# Antibody variants against a Pseudochrobactrum DUF5666 protein

A loop tyrosine, flanked by two acidic residues, is the landmark of this site on a DUF5666 domain-containing protein from Pseudochrobactrum. The binder is an antibody Fv, made of heavy-chain and light-chain variable domains. All structures and outcomes here are computed predictions, not measurements.

Target sequence: MFSSTGFTQTAESDYQGPVVTSCKTIGTLAAEWDKTSEQWPEITLQAKVKAVHEANPIAVTELCPNQRLQVICLEYDNSALKAGDHVEVSGMLTNSFKGGVVIDPCSTRLQQD

Starting design: VH: QVQLVQSGAEVKKPGASVKVSCKASGYIFTRYAINWMRQAPGQGLEWMGWIIASNGKTKYADKFQGRVTFTLDTSISTAYMELSRLRSDDTAVYYCAREHRIEAPALDYWGQGTLVTVSS VL: DVVMTQSPLSLPVTLGQPASISCRSSQSLLNMFGNSALHWYLQKPGQSPQLLIYKASNRFSGVPDRFSGSGSGTDFTLKISRVEAEDVGVYYCMQSLQYPFTFGQGTKLEIK

Predicted complex (target, then binder):
């Protein structure tokens, strides 16, 4: 824990990166966060695109096709995406609704094979 | 720890242009949109438009269309607002602010404001 | 444009007493997600505005629980359960359903 210089360096405690989650665990994470009434976390996950929609002025990307829980990514532009694409997803988890979770604002990046 | 820091006050003559900077820190700049507002002395707030930090797309309020330009330098997490052909009724405090969410956007963090005075 | 009308425009309040501010929009602010795109800000003397309430009733991070918002559609209310000295300033409602985004005229809250 302590460095050889006699100072405690706790860069992890001073800096909080995004919470890493998955299609299988994002629902549990969201439910746990609802209980705290705290500011919703930044999250990241790898996911497959289920569907893309445009609900002007919002771009809606559905993720995680094999889950009963809807996982919704709201972003400014999803024109490069299609169903079946593999994406790295990051963004701000927000209040869920019955049967779903929302990441808003959300960013996606196409993964290469 | 989200912070928006704007450039300093400006005094301009009618017909000139002004460019206000808004430097962001404490969040992923390209995930959000930046909105610009102004407030004339003793008056309420007026929305001028937005810029999407990820792609540079803009929306301008019709009142300012043709006189205002929003730009970015994403390498330094900075947004700019330029207003041209200044008139005395452009005297105001100009604010940048971050959109909280894409759905039903509120403006969660604001810059400290930049006073622009246009006088003969 | 969506017109936002606040009342009262001037609100003198005794310290420790409740305060209520009304905001009415010229058309419904209900969006396709079932949320009202109506937000409240406080501009303290000499400061920039700060977000208090978003989507009609959600308190922003760090905002004291004496602040609450209610309403849907066209009629909205901001309430302060017990006014404190730090609550002095001008309160604005804002709609973000349609462009241009528009603000109410402001309500100046003062301690009498």
């Amino acid at each position: 824990m302590f460095s050889s210089t006699g100072f405690t360096q706790t860069a992890e405690s001073d800096y909080q990166g995004p919470v890493v989650t998955s299609c299988k665990t994002i629902g549990t994470l969201a439910a746990e966060w609802d209980k705290t009434s705290e500011q919703w976390p930044e999250i990241t996950l790898q996911a497959k695109v289920k569907a893309v929609h445009e609900a002007n002025p919002i771009a809606v990307t559905e993720l995680c096709p094999n889950q009963r829980l809807q996982v919704i990514c709201l972003e400014y532009d999803n024109s490069a995406l299609k169903a079946g694409d593999h994406v790295e997803v990051s963004g701000m988890l927000t209040n869920s609704f019955k049967g779903g979770v929302v990441i808003d604002p959300c960013s996606t990046r196409l993964q290469q094979d | 720890q989200v912070q928006l820091v704007q450039s300093g006050a400006e005094v301009k003559k009618p017909g000139a242009s002004v460019k206000v900077s808004c430097k962001a820190s404490g969040y992923i700049f390209t995930r959000y949109a930046i909105n610009w507002m102004r407030q004339a002395p003793g008056q309420g707030l007026e929305w001028m438009g937005w810029i999407i930090a990820s792609n540079g797309k803009t929306k301008y309020a019709d009142k300012f269309q043709g006189r205002v330009t929003f730009t970015l330098d994403t390498s330094i997490s900075t947004a700019y607002m330029e207003l041209s052909r200044l008139r005395s009724d452009d005297t105001a405090v100009y604010y940048c602010a971050r959109e909280h969410r894409i759905e039903a956007p509120a403006l969660d963090y604001w810059g400290q404001g930049t006073l622009v005075t246009v006088s003969s | 444009d969506v017109v936002m009308t606040q009342s009262p425009l001037s609100l003198p309040v005794t310290l420790g007493q409740p305060a209520s501010i009304s905001c009415r929009s010229s058309q419904s602010l209900l969006n396709m997600f079932g949320n009202s795109a109506l937000h409240w800000y406080l501009q303290k003397p000499g400061q920039s505005p700060q977000l208090l309430i978003y989507k009609a009733s959600n308190r922003f991070s760090g905002v004291p629980d004496r602040f609450s918002g209610s309403g849907s559609g066209t009629d909205f209310t901001l309430k302060i359960s017990r006014v404190e000295a730090e609550d002095v300033g001008v309160y604005y409602c804002m709609q973000s359903l349609q462009y241009p985004f528009t603000f109410g005229q402001g309500t100046k809250l003062e301690i009498k």

Numbering is sequential along each chain. At the start, heavy-chain Ala33, Ile52, Glu99 and Ile102 surround that target tyrosine, Tyr76. The CDR-H3 backbone hydrogen-bonds to target Asp104, and heavy-chain Arg31 forms a salt bridge with target Glu42. Each candidate is built from the best design so far and compared with it.

Candidate 1. If heavy-chain I102L + light-chain Y99L is introduced, predicted binding improves. In CDR-H3, Leu102 keeps isoleucine's contacts with target Ile58, Glu75, Tyr76 and Pro105 and its backbone hydrogen bond to Asp104, while also reaching target Leu74. In CDR-L3, Leu99 rests against target Pro57, where tyrosine had no steady contact. Heavy-chain Trp50 also meets target Tyr76, and heavy-chain Lys57 forms a salt bridge with target Asp77. Either leucine may improve the hydrophobic fit, and both are carried forward.

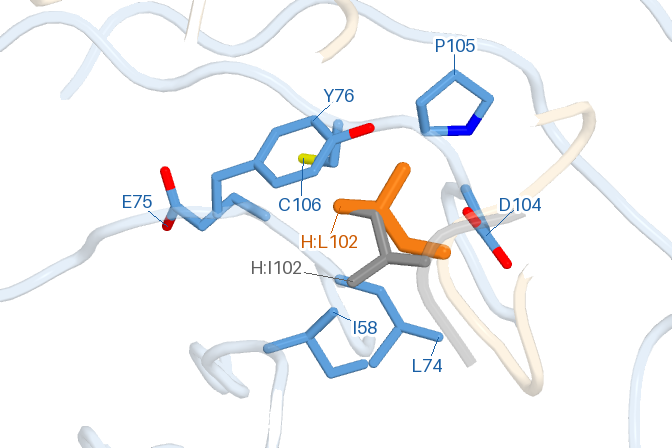
Heavy-chain I102L, with the old side chain gray, the new one orange, and target residues including Ile58, Leu74 and Tyr76 blue. The close-ups each come from a single predicted structure, whose polar contacts are dashed; the text follows the consensus of the predictions, so the two can differ.

Candidate 2. The prediction for heavy-chain L102I + light-chain Q98D is strongly affinity-reducing. Isoleucine gives up target Leu74, and aspartate loses glutamine's faint contact with target Pro57. The antibody shifts, and heavy-chain Trp50 leaves target Tyr76. Extra negative charge may suit this acidic target poorly, but the pair does not separate charge from shape.

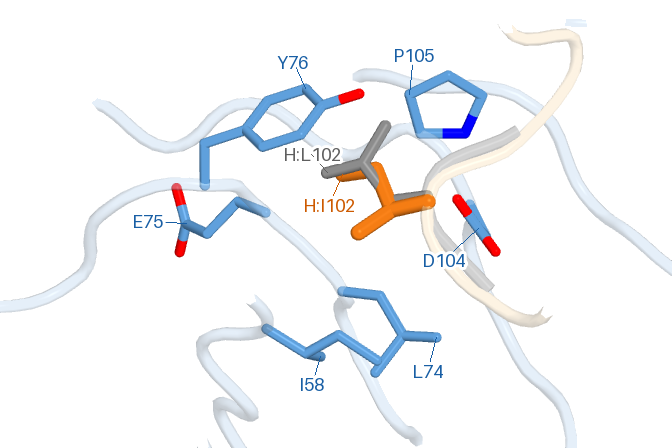
Heavy-chain L102I beside target Ile58, Leu74 and Tyr76.

Candidate 3. Swap in heavy-chain L102I + light-chain Q98E and the antibody ends up a much weaker predicted binder. Isoleucine now misses both Ile58 and Leu74 of the target, and glutamate has no steady partner. Heavy-chain Asn55 loses its hydrogen bond to target Asp77, and heavy-chain Glu99 no longer lies against target Tyr76. Lengthening the acidic side chain does not rescue the combination.

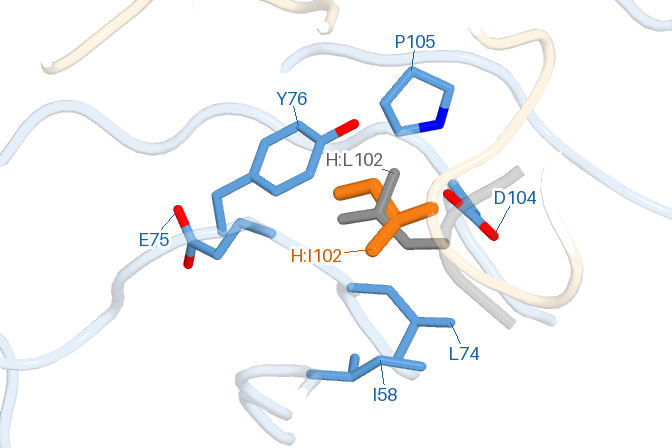
Heavy-chain L102I among target Ile58, Leu74, Tyr76 and Pro105.

Candidate 4. The computed interface for heavy-chain N55Y is likely worse than that of the best design so far. This CDR-H2 asparagine hydrogen-bonds to target Asp77, whereas tyrosine only leans on it. The pose moves, and the salt bridge from heavy-chain Lys57 to the same aspartate disappears. A bulky ring seems a poor replacement for a small polar partner beside a carboxylate.

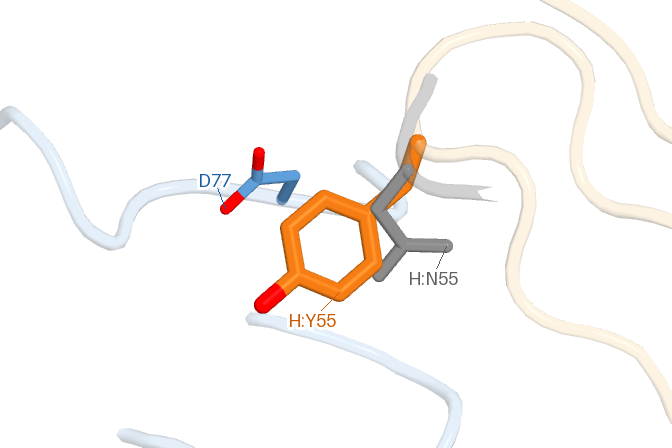
Heavy-chain N55Y near target Asp77, with the old binder laid onto the new pose.

Candidate 5. As modelled, heavy-chain K57R + L102P probably lowers affinity sharply. Arginine abandons lysine's partners, target Asp77 and Ser79, for target Glu54. Proline keeps leucine's packing partners but loses the backbone hydrogen bond to target Asp104, as expected of a residue without an amide hydrogen. In the shifted pose, several contacts with target Tyr76 also go. Either substitution could be responsible.

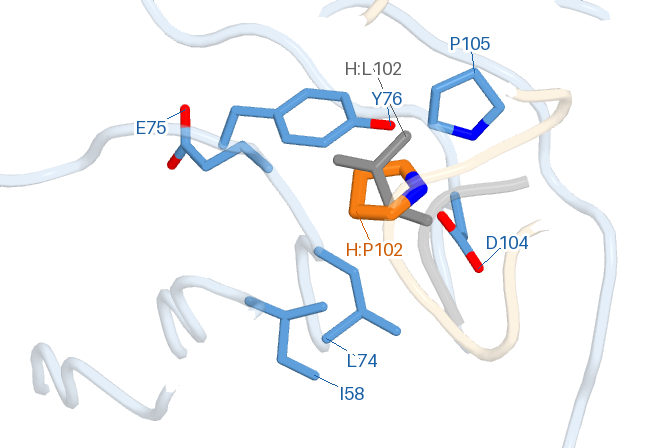
Heavy-chain L102P with target Leu74, Tyr76, Asp104 and Pro105.

Candidate 6. Relative to the best design so far, heavy-chain Y109I + light-chain Q98W weakens the predicted association. Heavy-chain position 109 has no steady target contact with either side chain, and tryptophan loses glutamine's light touch on target Pro57. The antibody moves, separating heavy-chain Trp50 from target Tyr76 and breaking the bond between heavy-chain Asn55 and target Asp77. The cost appears mostly indirect.

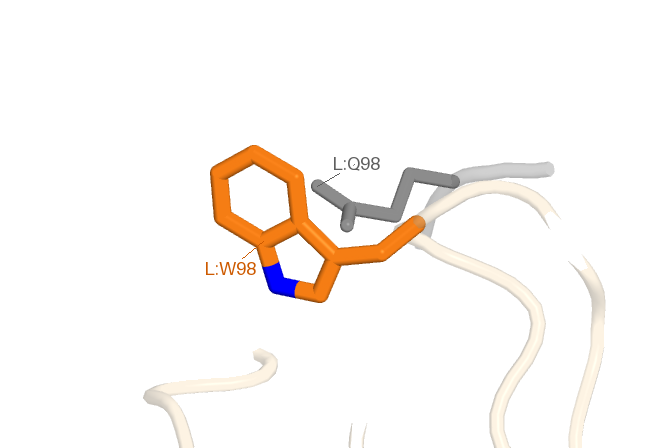
Light-chain Q98W, with the old binder laid onto the new pose and no target residue close enough to draw.

Candidate 7. If heavy-chain A33V is introduced, predicted binding is greatly impaired. Alanine in CDR-H1 sits against target Tyr76 and hydrogen-bonds to it through the backbone. Valine still touches the tyrosine but loses the bond, and in the altered pose heavy-chain Tyr32 leaves target Pro105. There is probably too little room here for two extra methyl groups.

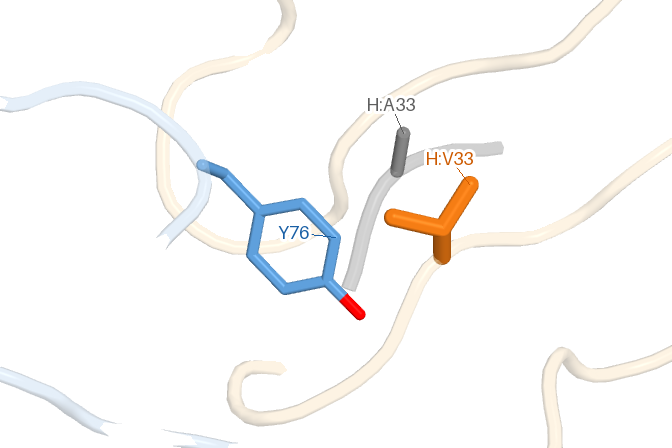
Heavy-chain A33V next to target Tyr76.

Candidate 8. Heavy-chain Y32F + R101P is predicted to be affinity-reducing. Phenylalanine keeps target Pro105 and adds target Met92. Proline only grazes target Asp104, where arginine both packed and bonded to the backbone. Heavy-chain His100 picks up a bond to that backbone as the pose changes, but heavy-chain Leu102 loses target Leu74, and heavy-chain Trp50 loses target Tyr76. The new contacts apparently do not repay the losses.

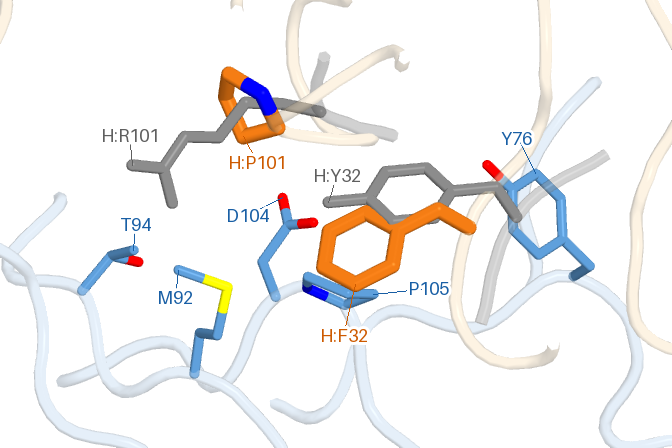
Heavy-chain Y32F + R101P with target Met92, Asp104 and Pro105.

Candidate 9. Swap in heavy-chain N55K + light-chain S96V and the antibody is expected to bind far more weakly. Lysine might seem a natural partner for target Asp77, yet it loses asparagine's hydrogen bond and finds no steady contact. Valine drops serine's slight contact with target Pro57, and the pose shifts. The two effects are not separated, but opposite charges clearly do not guarantee a salt bridge.

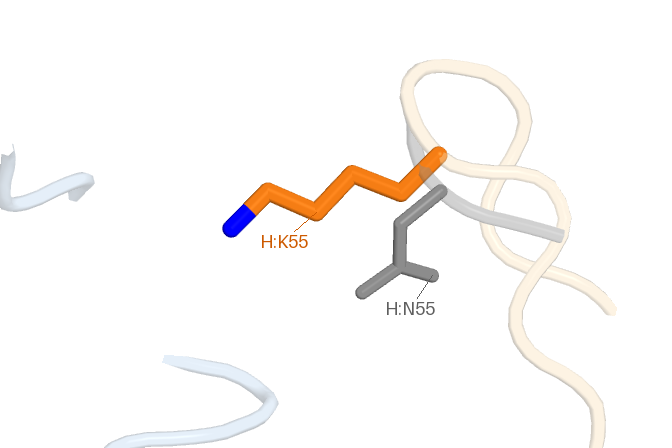
Heavy-chain N55K, with the old binder laid onto the new pose and no target residue within drawing range.

Candidate 10. The modelled interface for heavy-chain L102I + E103Y is likely far worse than that of the best design so far. Both positions keep their backbone bonds to target Asp104, but isoleucine loses all of leucine's packing. Tyrosine trades glutamate's contact with target Leu74 for target Val102 and the Asn95 backbone. Heavy-chain Arg101 moves against target Ile58 and Tyr76, suggesting that CDR-H3 has settled differently.

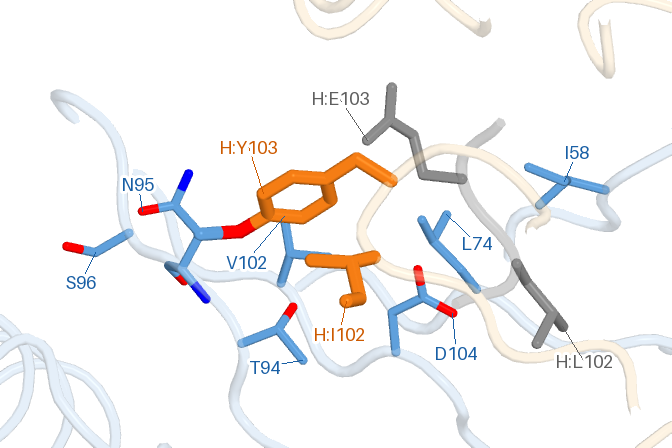
Heavy-chain L102I + E103Y with target Ile58, Leu74, Asn95, Val102 and Asp104.

Candidate 11. According to the prediction, light-chain L97V probably leaves affinity about the same. Leucine only brushes target Pro57, and valine brushes target Asn56 and Pro57. Such a marginal contact seems indifferent to a slightly smaller hydrophobic side chain. Leucine stays.

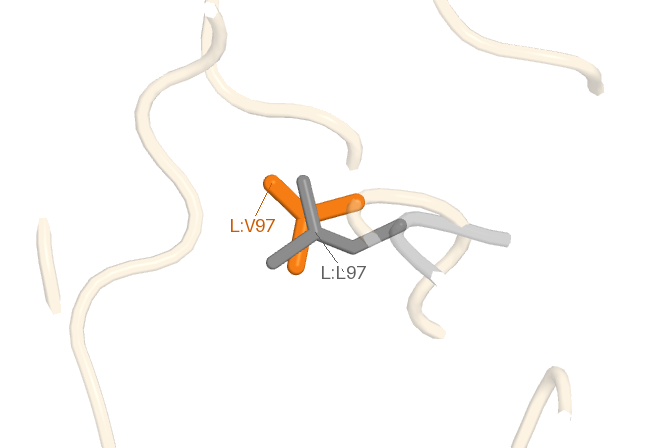
Light-chain L97V, with no target residue near enough to draw.

Candidate 12. Compared with the best design so far, heavy-chain L102I weakens the computed association. Contact with target Leu74 disappears and the pose shifts, costing heavy-chain Ala33 its backbone bond to target Tyr76 and heavy-chain Trp50 its packing there. This lone substitution isolates a benefit of leucine, whose branch lies farther from the backbone and may fit better. It also suggests that the accompanying substitutions deepened the losses in candidates 2, 3 and 10.

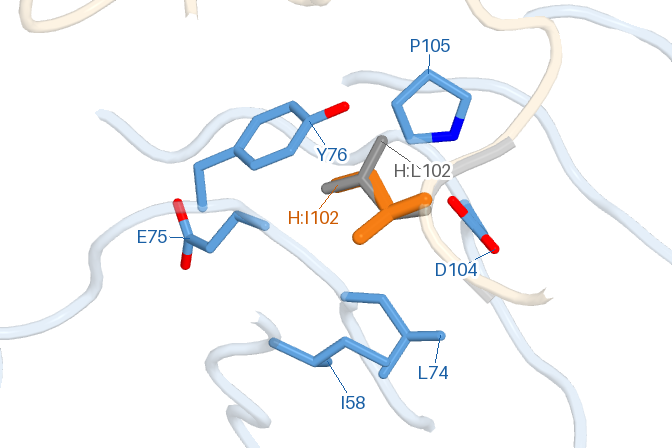
Heavy-chain L102I with target Ile58, Leu74, Glu75 and Tyr76.

Candidate 13. If heavy-chain E99A + L102R is introduced, predicted binding is impaired. Alanine gives up glutamate's hydrogen bond to target Tyr76 and scarcely reaches that residue. Arginine keeps most of leucine's partners and adds a bond to the backbone of target Cys106, but the pose moves. Placing a charge among largely hydrophobic neighbours may be costly, although this pair cannot establish that.

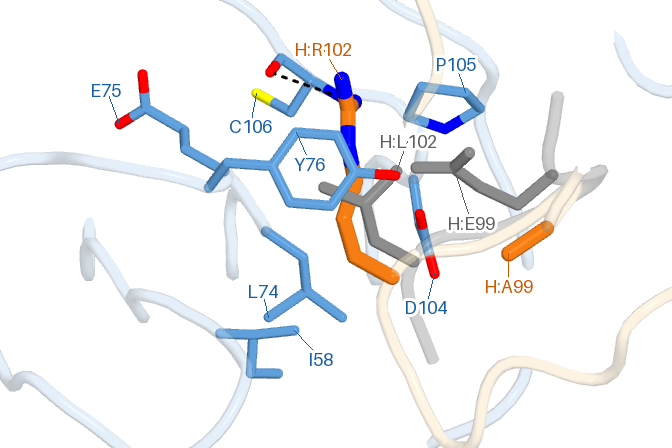
Heavy-chain E99A + L102R with target Leu74, Tyr76, Asp104 and Cys106.

Candidate 14. The prediction for heavy-chain E99A + H100R is affinity-enhancing. Alanine again loses the hydrogen bond to target Tyr76, and the backbone bond from heavy-chain Ala33 goes too. Where histidine had no steady contact, arginine just reaches target Glu38 and Pro105. These contacts do not explain the gain, though removing an acid and adding a base may complement the negatively charged target. Both substitutions are carried forward.

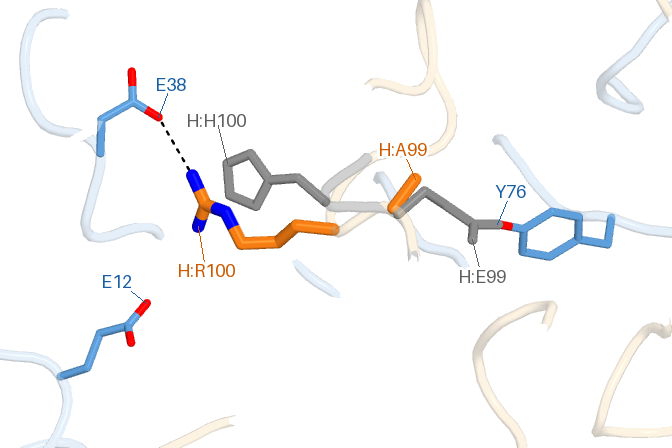
Heavy-chain E99A + H100R with target Glu12, Glu38 and Tyr76.

Candidate 15. Swap in heavy-chain D108A and the antibody ends up a stronger predicted binder. Neither side chain makes steady contact with the target. Elsewhere, heavy-chain Pro105 settles against target Ile58, while light-chain Phe33 leaves target Val102. The benefit presumably comes from reduced negative charge or a subtle adjustment of CDR-H3. Alanine is carried forward.

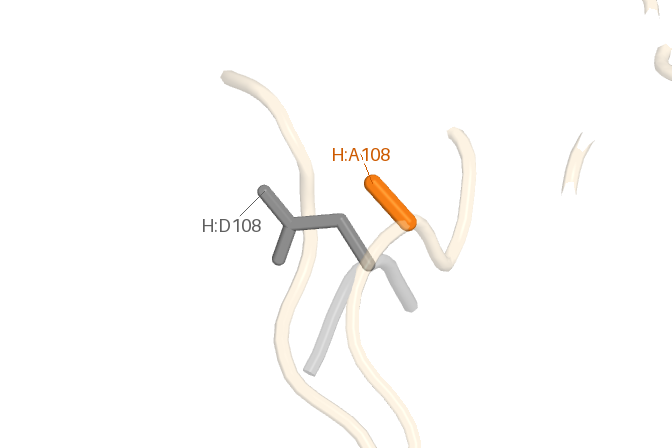
Heavy-chain D108A, with no target residue close enough to show.

Candidate 16. The computed interface for heavy-chain E103R is likely on a par with that of the best design so far. Arginine preserves the contact with target Leu74 and the backbone bond to target Asp104, and adds a bond to the backbone of target Asn95. Backbone position and a long, flexible side chain may matter more here than charge. Glutamate stays.

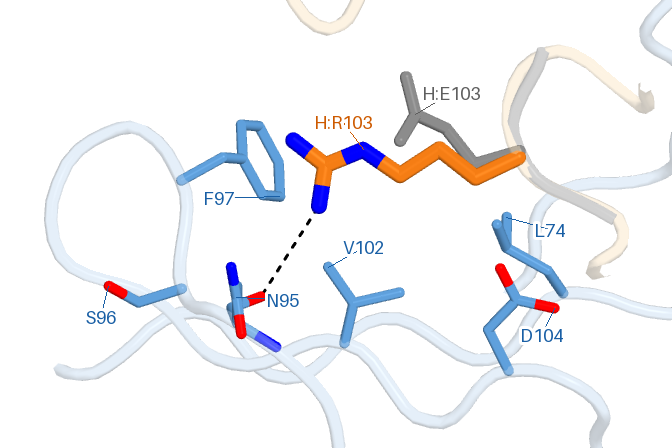
Heavy-chain E103R with target Leu74, Asn95 and Asp104.

The best design overall is candidate 15, which carries heavy-chain E99A + H100R + I102L + D108A and light-chain Y99L. Its modelled interface is confident, and it is predicted to bind far better than the start.

Final design: VH: QVQLVQSGAEVKKPGASVKVSCKASGYIFTRYAINWMRQAPGQGLEWMGWIIASNGKTKYADKFQGRVTFTLDTSISTAYMELSRLRSDDTAVYYCARARRLEAPALAYWGQGTLVTVSS VL: DVVMTQSPLSLPVTLGQPASISCRSSQSLLNMFGNSALHWYLQKPGQSPQLLIYKASNRFSGVPDRFSGSGSGTDFTLKISRVEAEDVGVYYCMQSLQLPFTFGQGTKLEIK

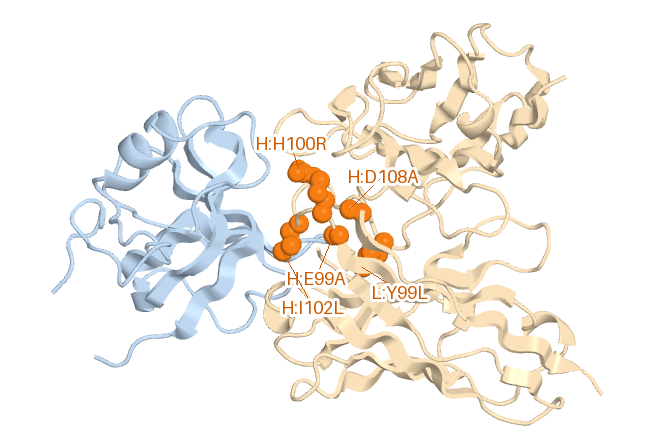
The final complex, with the target pale blue, the binder pale orange and side chains that differ from the start as orange spheres.

The predictions favor a binder that encloses target Tyr76 and covers the neighbouring hydrophobic surface. Heavy-chain position 33 does better with small alanine than with valine, while heavy-chain Trp50 and Ile52 also line the tyrosine. At heavy-chain position 102, leucine is preferred to isoleucine and reaches target Leu74. Its backbone and that of heavy-chain position 103, which accepts glutamate or arginine, bond to target Asp104.

Around this core, the favored design pairs heavy-chain Asn55 and Lys57 with target Asp77, and heavy-chain Arg31 with target Glu42. Light-chain Leu99 covers target Pro57, and light-chain Phe33 lies against target Ile72, Leu74 and Phe97. Less negative charge at the ends of CDR-H3 also appears helpful, though added positive charge does not help everywhere.

The predictions discourage extra bulk at heavy-chain positions 33 and 55. Proline at heavy-chain 101 or 102, arginine at heavy-chain 102, tyrosine at heavy-chain 103 and replacements for light-chain Gln98 also deserve caution, although each appears only alongside another substitution.